An antibody Fv against FosB, one replacement at a time

An arginine sits on a helix of the metallothiol transferase FosB, with acidic residues for neighbours. The site around it includes a pair of tryptophans on another helix and a stretch of strand and loop bearing further acids. FosB is our target, and our binder is an antibody Fv. All the structures and outcomes here are computed predictions, not measurements.

The target sequence: MIKGINHITYSVSNIAKSIEFYRDILGADILVESETSAYFNLGGIWLALNEEKNIPRSEIKYSYTHIAFTISDNDFEDWYNWLKENEVNILEGRDRDIRDKKSIYFTDLDGHKLELHTGSLEDRLSYYKEAKPHMNFYI

The starting design: VH: QVQLVQSGAEVKKPGASVKVSCKAFGYFINKQFIHWVRQAPGQGLEWVGWIDLDSGNTNYAQKFQGRVTMTRDTSISTAYMELSRLRSDDTAVYYCARSPISYEEFKIWGQGTMVTVSS VL: DIQMTQSPSSVSASVGDRVTIACRASESIEYKLNWYQQRPGKAPQLLIYAAKNLRSGVPSRFSGSGSGTDFTLTINSLQPEDFATYYCQQAYREPTTFGGGTKLEIK

Predicted complex (target, then binder):
Amino acid sequence: MIKGINHITYSVSNIAKSIEFYRDILGADILVESETSAYFNLGGIWLALNEEKNIPRSEIKYSYTHIAFTISDNDFEDWYNWLKENEVNILEGRDRDIRDKKSIYFTDLDGHKLELHTGSLEDRLSYYKEAKPHMNFYI
Amino acid sequence: QVQLVQSGAEVKKPGASVKVSCKAFGYFINKQFIHWVRQAPGQGLEWVGWIDLDSGNTNYAQKFQGRVTMTRDTSISTAYMELSRLRSDDTAVYYCARSPISYEEFKIWGQGTMVTVSS
Amino acid sequence: DIQMTQSPSSVSASVGDRVTIACRASESIEYKLNWYQQRPGKAPQLLIYAAKNLRSGVPSRFSGSGSGTDFTLTINSLQPEDFATYYCQQAYREPTTFGGGTKLEIK
Repeated sequence: MIKGINHITYSVSNIAKSIEFYRDILGADILVESETSAYFNLGGIWLALNEEKNIPRSEIKYSYTHIAFTISDNDFEDWYNWLKENEVNILEGRDRDIRDKKSIYFTDLDGHKLELHTGSLEDRLSYYKEAKPHMNFYI
Repeated sequence: QVQLVQSGAEVKKPGASVKVSCKAFGYFINKQFIHWVRQAPGQGLEWVGWIDLDSGNTNYAQKFQGRVTMTRDTSISTAYMELSRLRSDDTAVYYCARSPISYEEFKIWGQGTMVTVSS
Repeated sequence: DIQMTQSPSSVSASVGDRVTIACRASESIEYKLNWYQQRPGKAPQLLIYAAKNLRSGVPSRFSGSGSGTDFTLTINSLQPEDFATYYCQQAYREPTTFGGGTKLEIK
């Protein structure tokens, strides 16, 4: 039986700058550091960074693949302003209904897509069961 | 914009105490250590200690152990450094500086507080 | 405590010159070396962290190099605003310590 997410590993081009991004901008707790790697606790998830210099990275921007973290609705505007003030690459969102809840889509220094989201799976299912009956729901 | 703003200059006599404040503005992420670094006139930088604003834990340089006390008031995002039994060689500019952990680079500095100890 | 030794203690140079400032640690600090610039009457400002990484907004004429015990700060094509005092700092082990500083003066 799979019991949960063990960790997430990102390949980064510059470990010191990526540590600055995750530690100082996203507020991750640094747990382990070396010249080429770092481990964080970010929102209860083990995030690992490994430095890999001089590899192609342009393909990453063509994918919707991302990781989403939960923030409270009360903190949404503060998070948005904080990311903007720190010149984070904030991406254009999709068209959203109010029942989609709020999201901020952005990237790290190497183009890994991240999301801060105020909603839950339960919120999404409640909305979709009403608004999107063509979908198959197994819960 | 993140910044640190310190209290104004102080003139003290030997044997007195001084308390310098350092207030943080524009700060959203709550993980920060406030370090205190002093600089005597014409001299280099000397680390005094740090306080963790979250826990209130402190660590002081051995030279200042027993004479320095660092405190904070989280409701107003302010750190304090009090130095007792002042001597003339405590005359210096006292800076506060911020780091997210206790031994990193200091990205944000206060403007400095001149403390003059003279008879 | 880890002692940090800077050389030279002062240097005179002209606008457009290249200047190199050295910092030596009494034991290995790996890459945990920071550089600060301090203009007269102002607080220090971080220039370089982890030996070679420029802080955002620092001009590319500044560069850092070295690891272990020997580090250098290089300023290419000096500008009038670069005349200041420069400090290194080890962030490897408590207590953090600073070099004695290098004053860069106009010739």

Numbering runs sequentially along each chain rather than by an antibody scheme. Binder residues carry VH or VL, and residues without a prefix belong to the target.

At the start, our arginine, R23, forms salt bridges with VH E104 and VH E105, while VH K107 pairs with E20 and D24. VH F28 and VH I29 lie against the tryptophans, W79 and W82. VL reaches N14, A16, E20, E33 and E35.

We begin with VL Y31W in CDR-L1, where the tyrosine rests against E35. What happens to predicted binding is that it goes up. The tryptophan covers E33 and S34 as well as E35, although VH E104 stops packing against R23. The larger ring probably buries more of this strand and loop. We carry it forward as the running best.

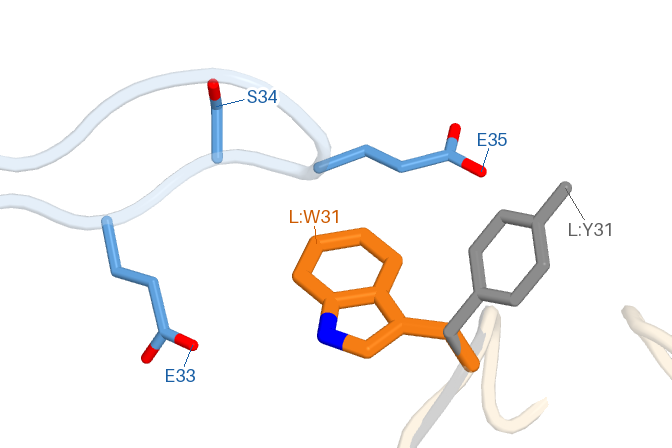
VL Y31W beside E33, S34 and E35, with the old side chain gray, the new one orange and target residues blue. Only one of the repeated predictions is pictured each time, with dashes for its possible hydrogen bonds; the text counts only contacts that most of the models share.

The next design is tagged VH Y27R, replacing a CDR-H1 tyrosine that only grazes W82. The binder is now predicted to bind less readily than the running best. The arginine lies against D78 but forms no salt bridge, so it may gain too little to make up for the lost ring. We keep the tyrosine.

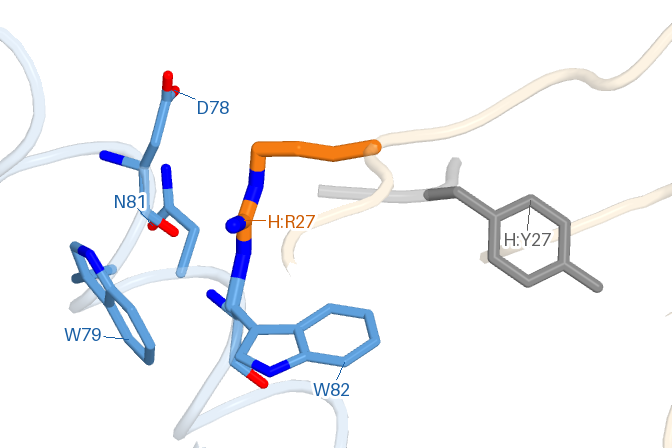
VH Y27R with D78, W79, N81 and W82.

Now take VH F33D, also in CDR-H1, where the phenylalanine has no lasting contact with the target. Its status: predicted affinity improved over the running best. The aspartate makes no lasting contact either, but CDR-H3 engages differently. VH Y103 now settles against R23 and I30 and hydrogen bonds to E33, while VH P100 leaves D24 and VH E104 loses its salt bridge to R23. The benefit is presumably indirect, and the contacts don't tell us how the shift arises. This replacement joins the running best.

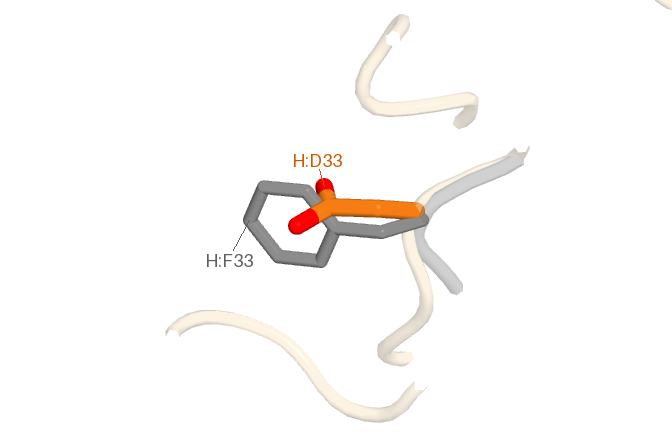
VH F33D, with no target residue near enough to be drawn.

With VH I29Q we replace the CDR-H1 isoleucine that touches W79 and W82. What happens to modelled binding is that it goes down. Glutamine keeps W79 but loses W82, and a polar amide is probably a poorer partner for these rings than a branched hydrocarbon. The isoleucine stays.

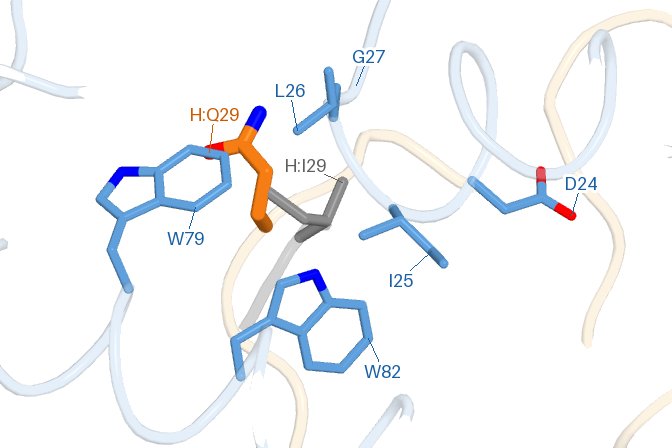
VH I29Q with D24, I25, L26, G27, W79 and W82.

VH K107A, in CDR-H3, replaces the lysine that bridges to E20 and D24 while sitting near the like charge of R23. This design is expected to bind less readily. Alanine makes no steady contact, which suggests that the salt bridges are worth more than any relief from repulsion. We retain the lysine.

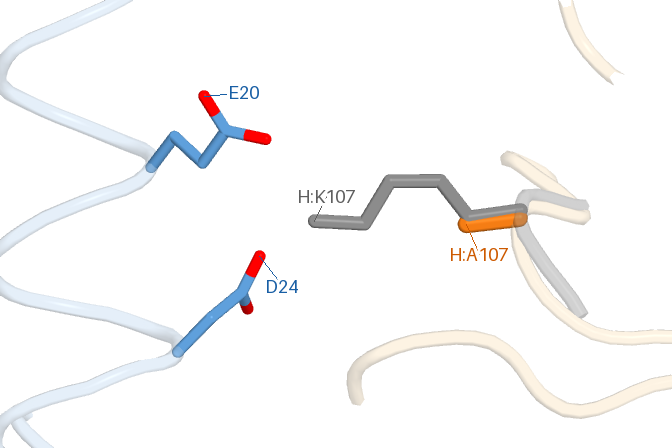
VH K107A with E20 and D24.

Consider VH F28L. In the running best, this CDR-H1 phenylalanine nestles among D75, D78, W79 and W82. The status here: computed affinity diminished. Leucine holds none of those contacts. VH Y27 picks up D78 and VH N30 picks up D24, but VH K31 loses its hydrogen bond to the G27 backbone, and VH Y103 stops packing against E33. The ring seems to anchor its loop, and we leave it in place.

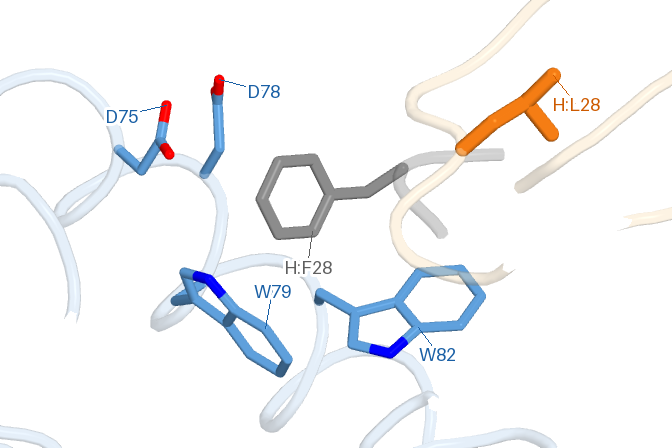
VH F28L with D75, D78, W79 and W82.

Over in CDR-L2, VL N53G replaces an asparagine that hydrogen bonds to N14. What happens to predicted binding is that it falls sharply. Glycine has no stable contact with the target, and VH F28 also loses touch with D75. The missing hydrogen bond is a likely cause, perhaps compounded by a looser backbone. The running best is unchanged.

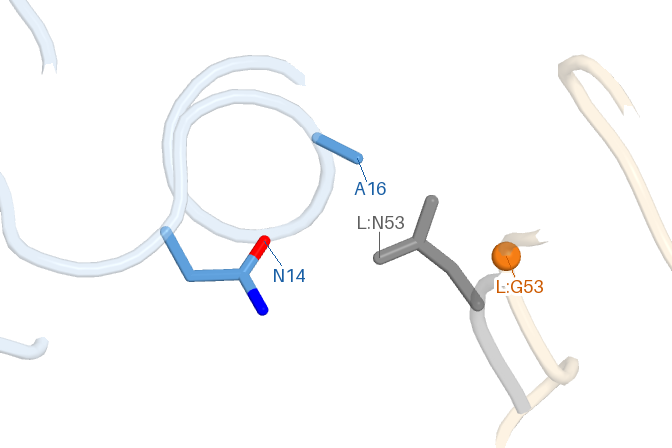
VL N53G with N14 and A16.

Our next design is tagged VH Y103M. This CDR-H3 tyrosine lies across R23, I30 and E33 and hydrogen bonds to E33. The binder is now predicted to bind far less readily. Methionine keeps only R23, and new packing of VH K107 against E20 does not compensate. A flexible, nonpolar chain apparently cannot stand in for a broad ring with a polar tip, so the tyrosine stays.

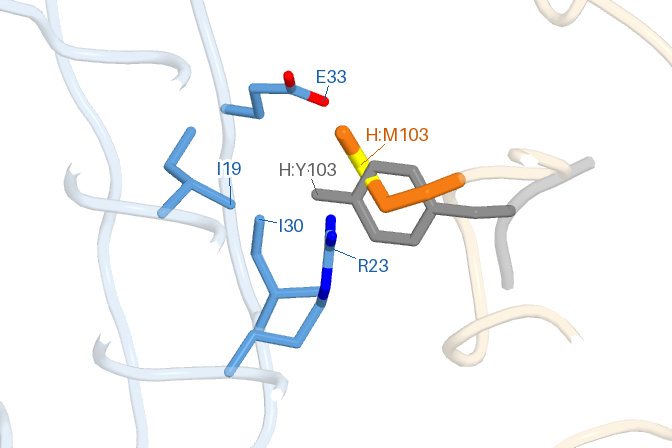
VH Y103M with I19, R23, I30 and E33.

VH F28M takes us back to the phenylalanine among D75, D78, W79 and W82. Its status: modelled affinity diminished versus the running best. Methionine finds no steady hold. VH Y27 meets D78, and VH N30 meets G27 and the R23 backbone, while VH K31 loses both its G27 hydrogen bond and its D29 salt bridge. Together with leucine, this suggests that hydrophobicity is not enough without the flat aromatic shape. We keep phenylalanine.

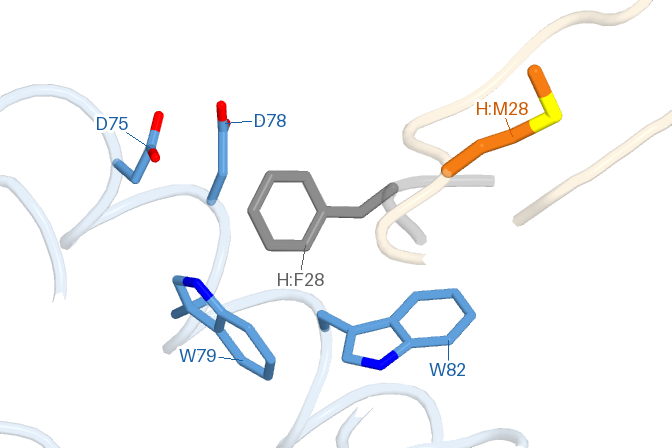
VH F28M with D75, D78, W79 and W82.

VH Y103R puts a positive charge in place of the tyrosine spanning R23, I30 and E33. What happens to computed binding is that it drops. The arginine forms a salt bridge with E33, but it loses I30 and lies against the similarly charged R23. Those costs probably outweigh the new pairing, and we set the design aside.

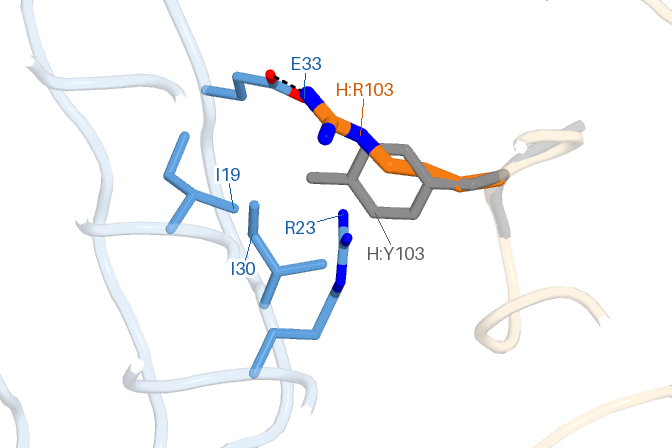
VH Y103R with I19, R23, I30 and E33.

VH Y103E offers a negative charge in place of the same ring and its hydrogen bond to E33. The binder is expected to bind less readily than the running best. Glutamate loses the packing and ends up near E33, where the two acids likely repel each other. It is not carried forward.

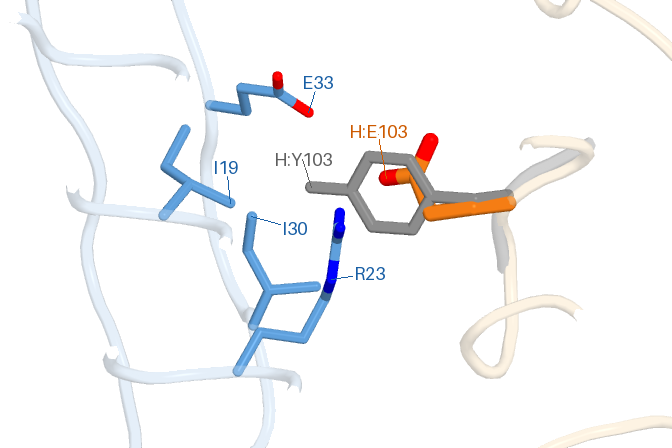
VH Y103E with I19, R23, I30 and E33.

VH Y103D brings a shorter acid to the spot where tyrosine touches R23, I30 and E33. Its status: predicted affinity diminished. Aspartate makes a salt bridge with R23, and VH K107 gains packing against E20, but this position no longer reaches I30 or E33. Each substitute seems to do at most part of the tyrosine's job, though the contacts don't explain why methionine fares worst. Tyrosine remains.

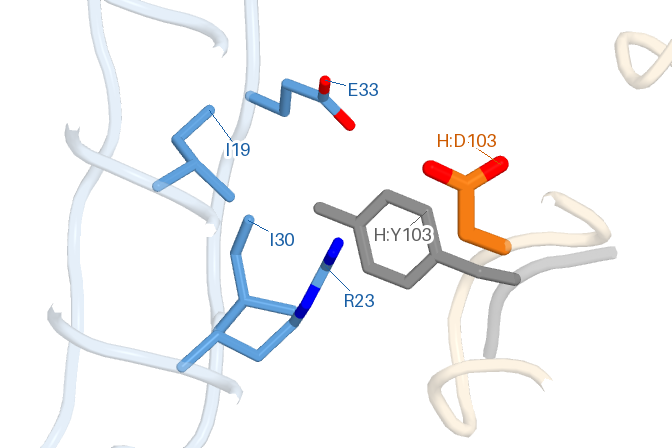
VH Y103D with I19, R23, I30 and E33.

With VH I29R we return to the isoleucine against W79 and W82. What happens to modelled binding is that it goes down. Arginine still touches both tryptophans, and VH N30 gains hydrogen bonds to D24 and the R23 backbone. But look next door: VH F28 comes away from D75, D78 and W79. The long, charged chain probably unseats its neighbour, and we stay with isoleucine.

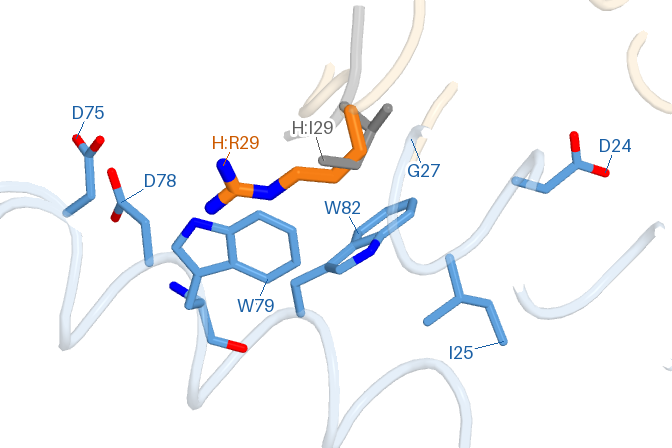
VH I29R with D24, G27, D75, D78, W79 and W82.

The design tagged VH S102K replaces a CDR-H3 serine that has no persistent contact with the target. The binder is now predicted to bind more readily. Lysine rests against I30 and forms no salt bridge, so the gain plausibly comes from the hydrocarbon part of its side chain. We take it into the running best.

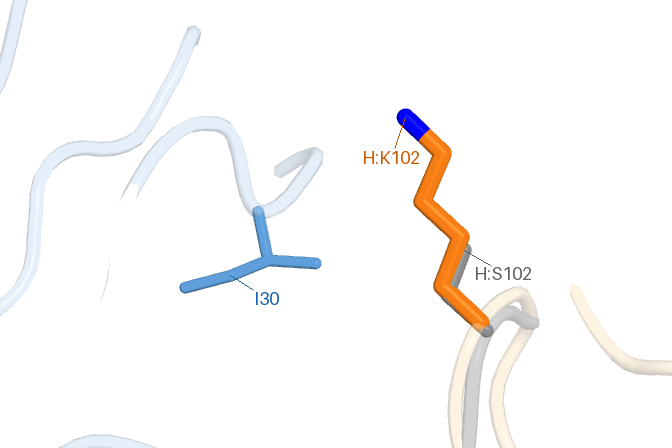
VH S102K with I30.

VL N53M exchanges the asparagine that hydrogen bonds to N14 for a longer, nonpolar residue. Its status: computed affinity greatly diminished versus the running best. The binder cannot be placed reliably on the target, so we have no new contacts to read. Neither glycine nor methionine offers a side-chain amide, which points to the N14 hydrogen bond without proving its role. We keep asparagine.

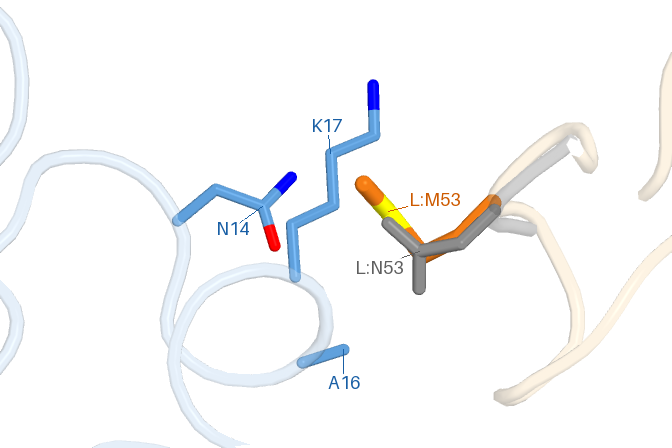
VL N53M laid onto the earlier design's pose, with N14, A16 and K17.

The best design overall is therefore VL Y31W + VH F33D + VH S102K. Its predicted binding is far better than that of the starting design, and its interface is modelled with confidence.

Its sequence: VH: QVQLVQSGAEVKKPGASVKVSCKAFGYFINKQDIHWVRQAPGQGLEWVGWIDLDSGNTNYAQKFQGRVTMTRDTSISTAYMELSRLRSDDTAVYYCARSPIKYEEFKIWGQGTMVTVSS VL: DIQMTQSPSSVSASVGDRVTIACRASESIEWKLNWYQQRPGKAPQLLIYAAKNLRSGVPSRFSGSGSGTDFTLTINSLQPEDFATYYCQQAYREPTTFGGGTKLEIK

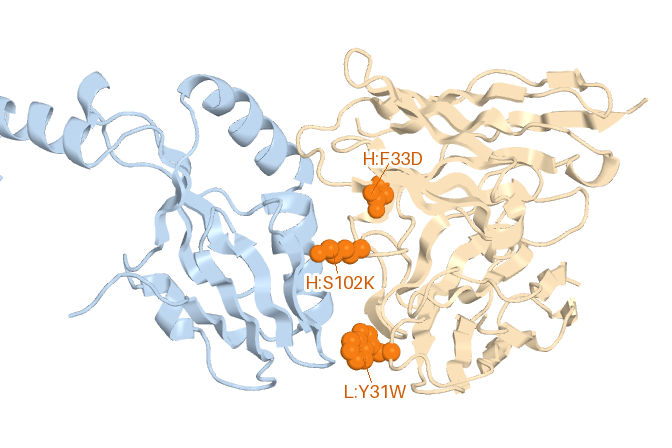
The whole final complex, with the target pale blue, the binder pale orange and side chains that differ from the start as orange spheres.

So what does this target want? The predictions favor aromatic rings at three places: phenylalanine at VH 28 against D78, W79 and W82, tyrosine at VH 103 across R23, I30 and E33, and tryptophan at VL 31 over E33 to E35. They favor a compact hydrophobic residue, isoleucine, at VH 29 beside the target's tryptophans. For polar contacts, they favor lysine at VH 107 for E20 and D24, and asparagine at VL 53 for N14. They also reward a long side chain, lysine, reaching I30 from VH 102, and aspartate at VH 33, which appears to help without touching the target.

They disfavor trading the rings at VH 28 and VH 103 for flexible chains, putting polar or charged residues at VH 29, and stripping the polar groups from VH 107 or VL 53. They also warn against adding a charge simply because an opposite one lies nearby: at VH 27 and VH 103, every charged replacement tried is predicted to bind less well than tyrosine.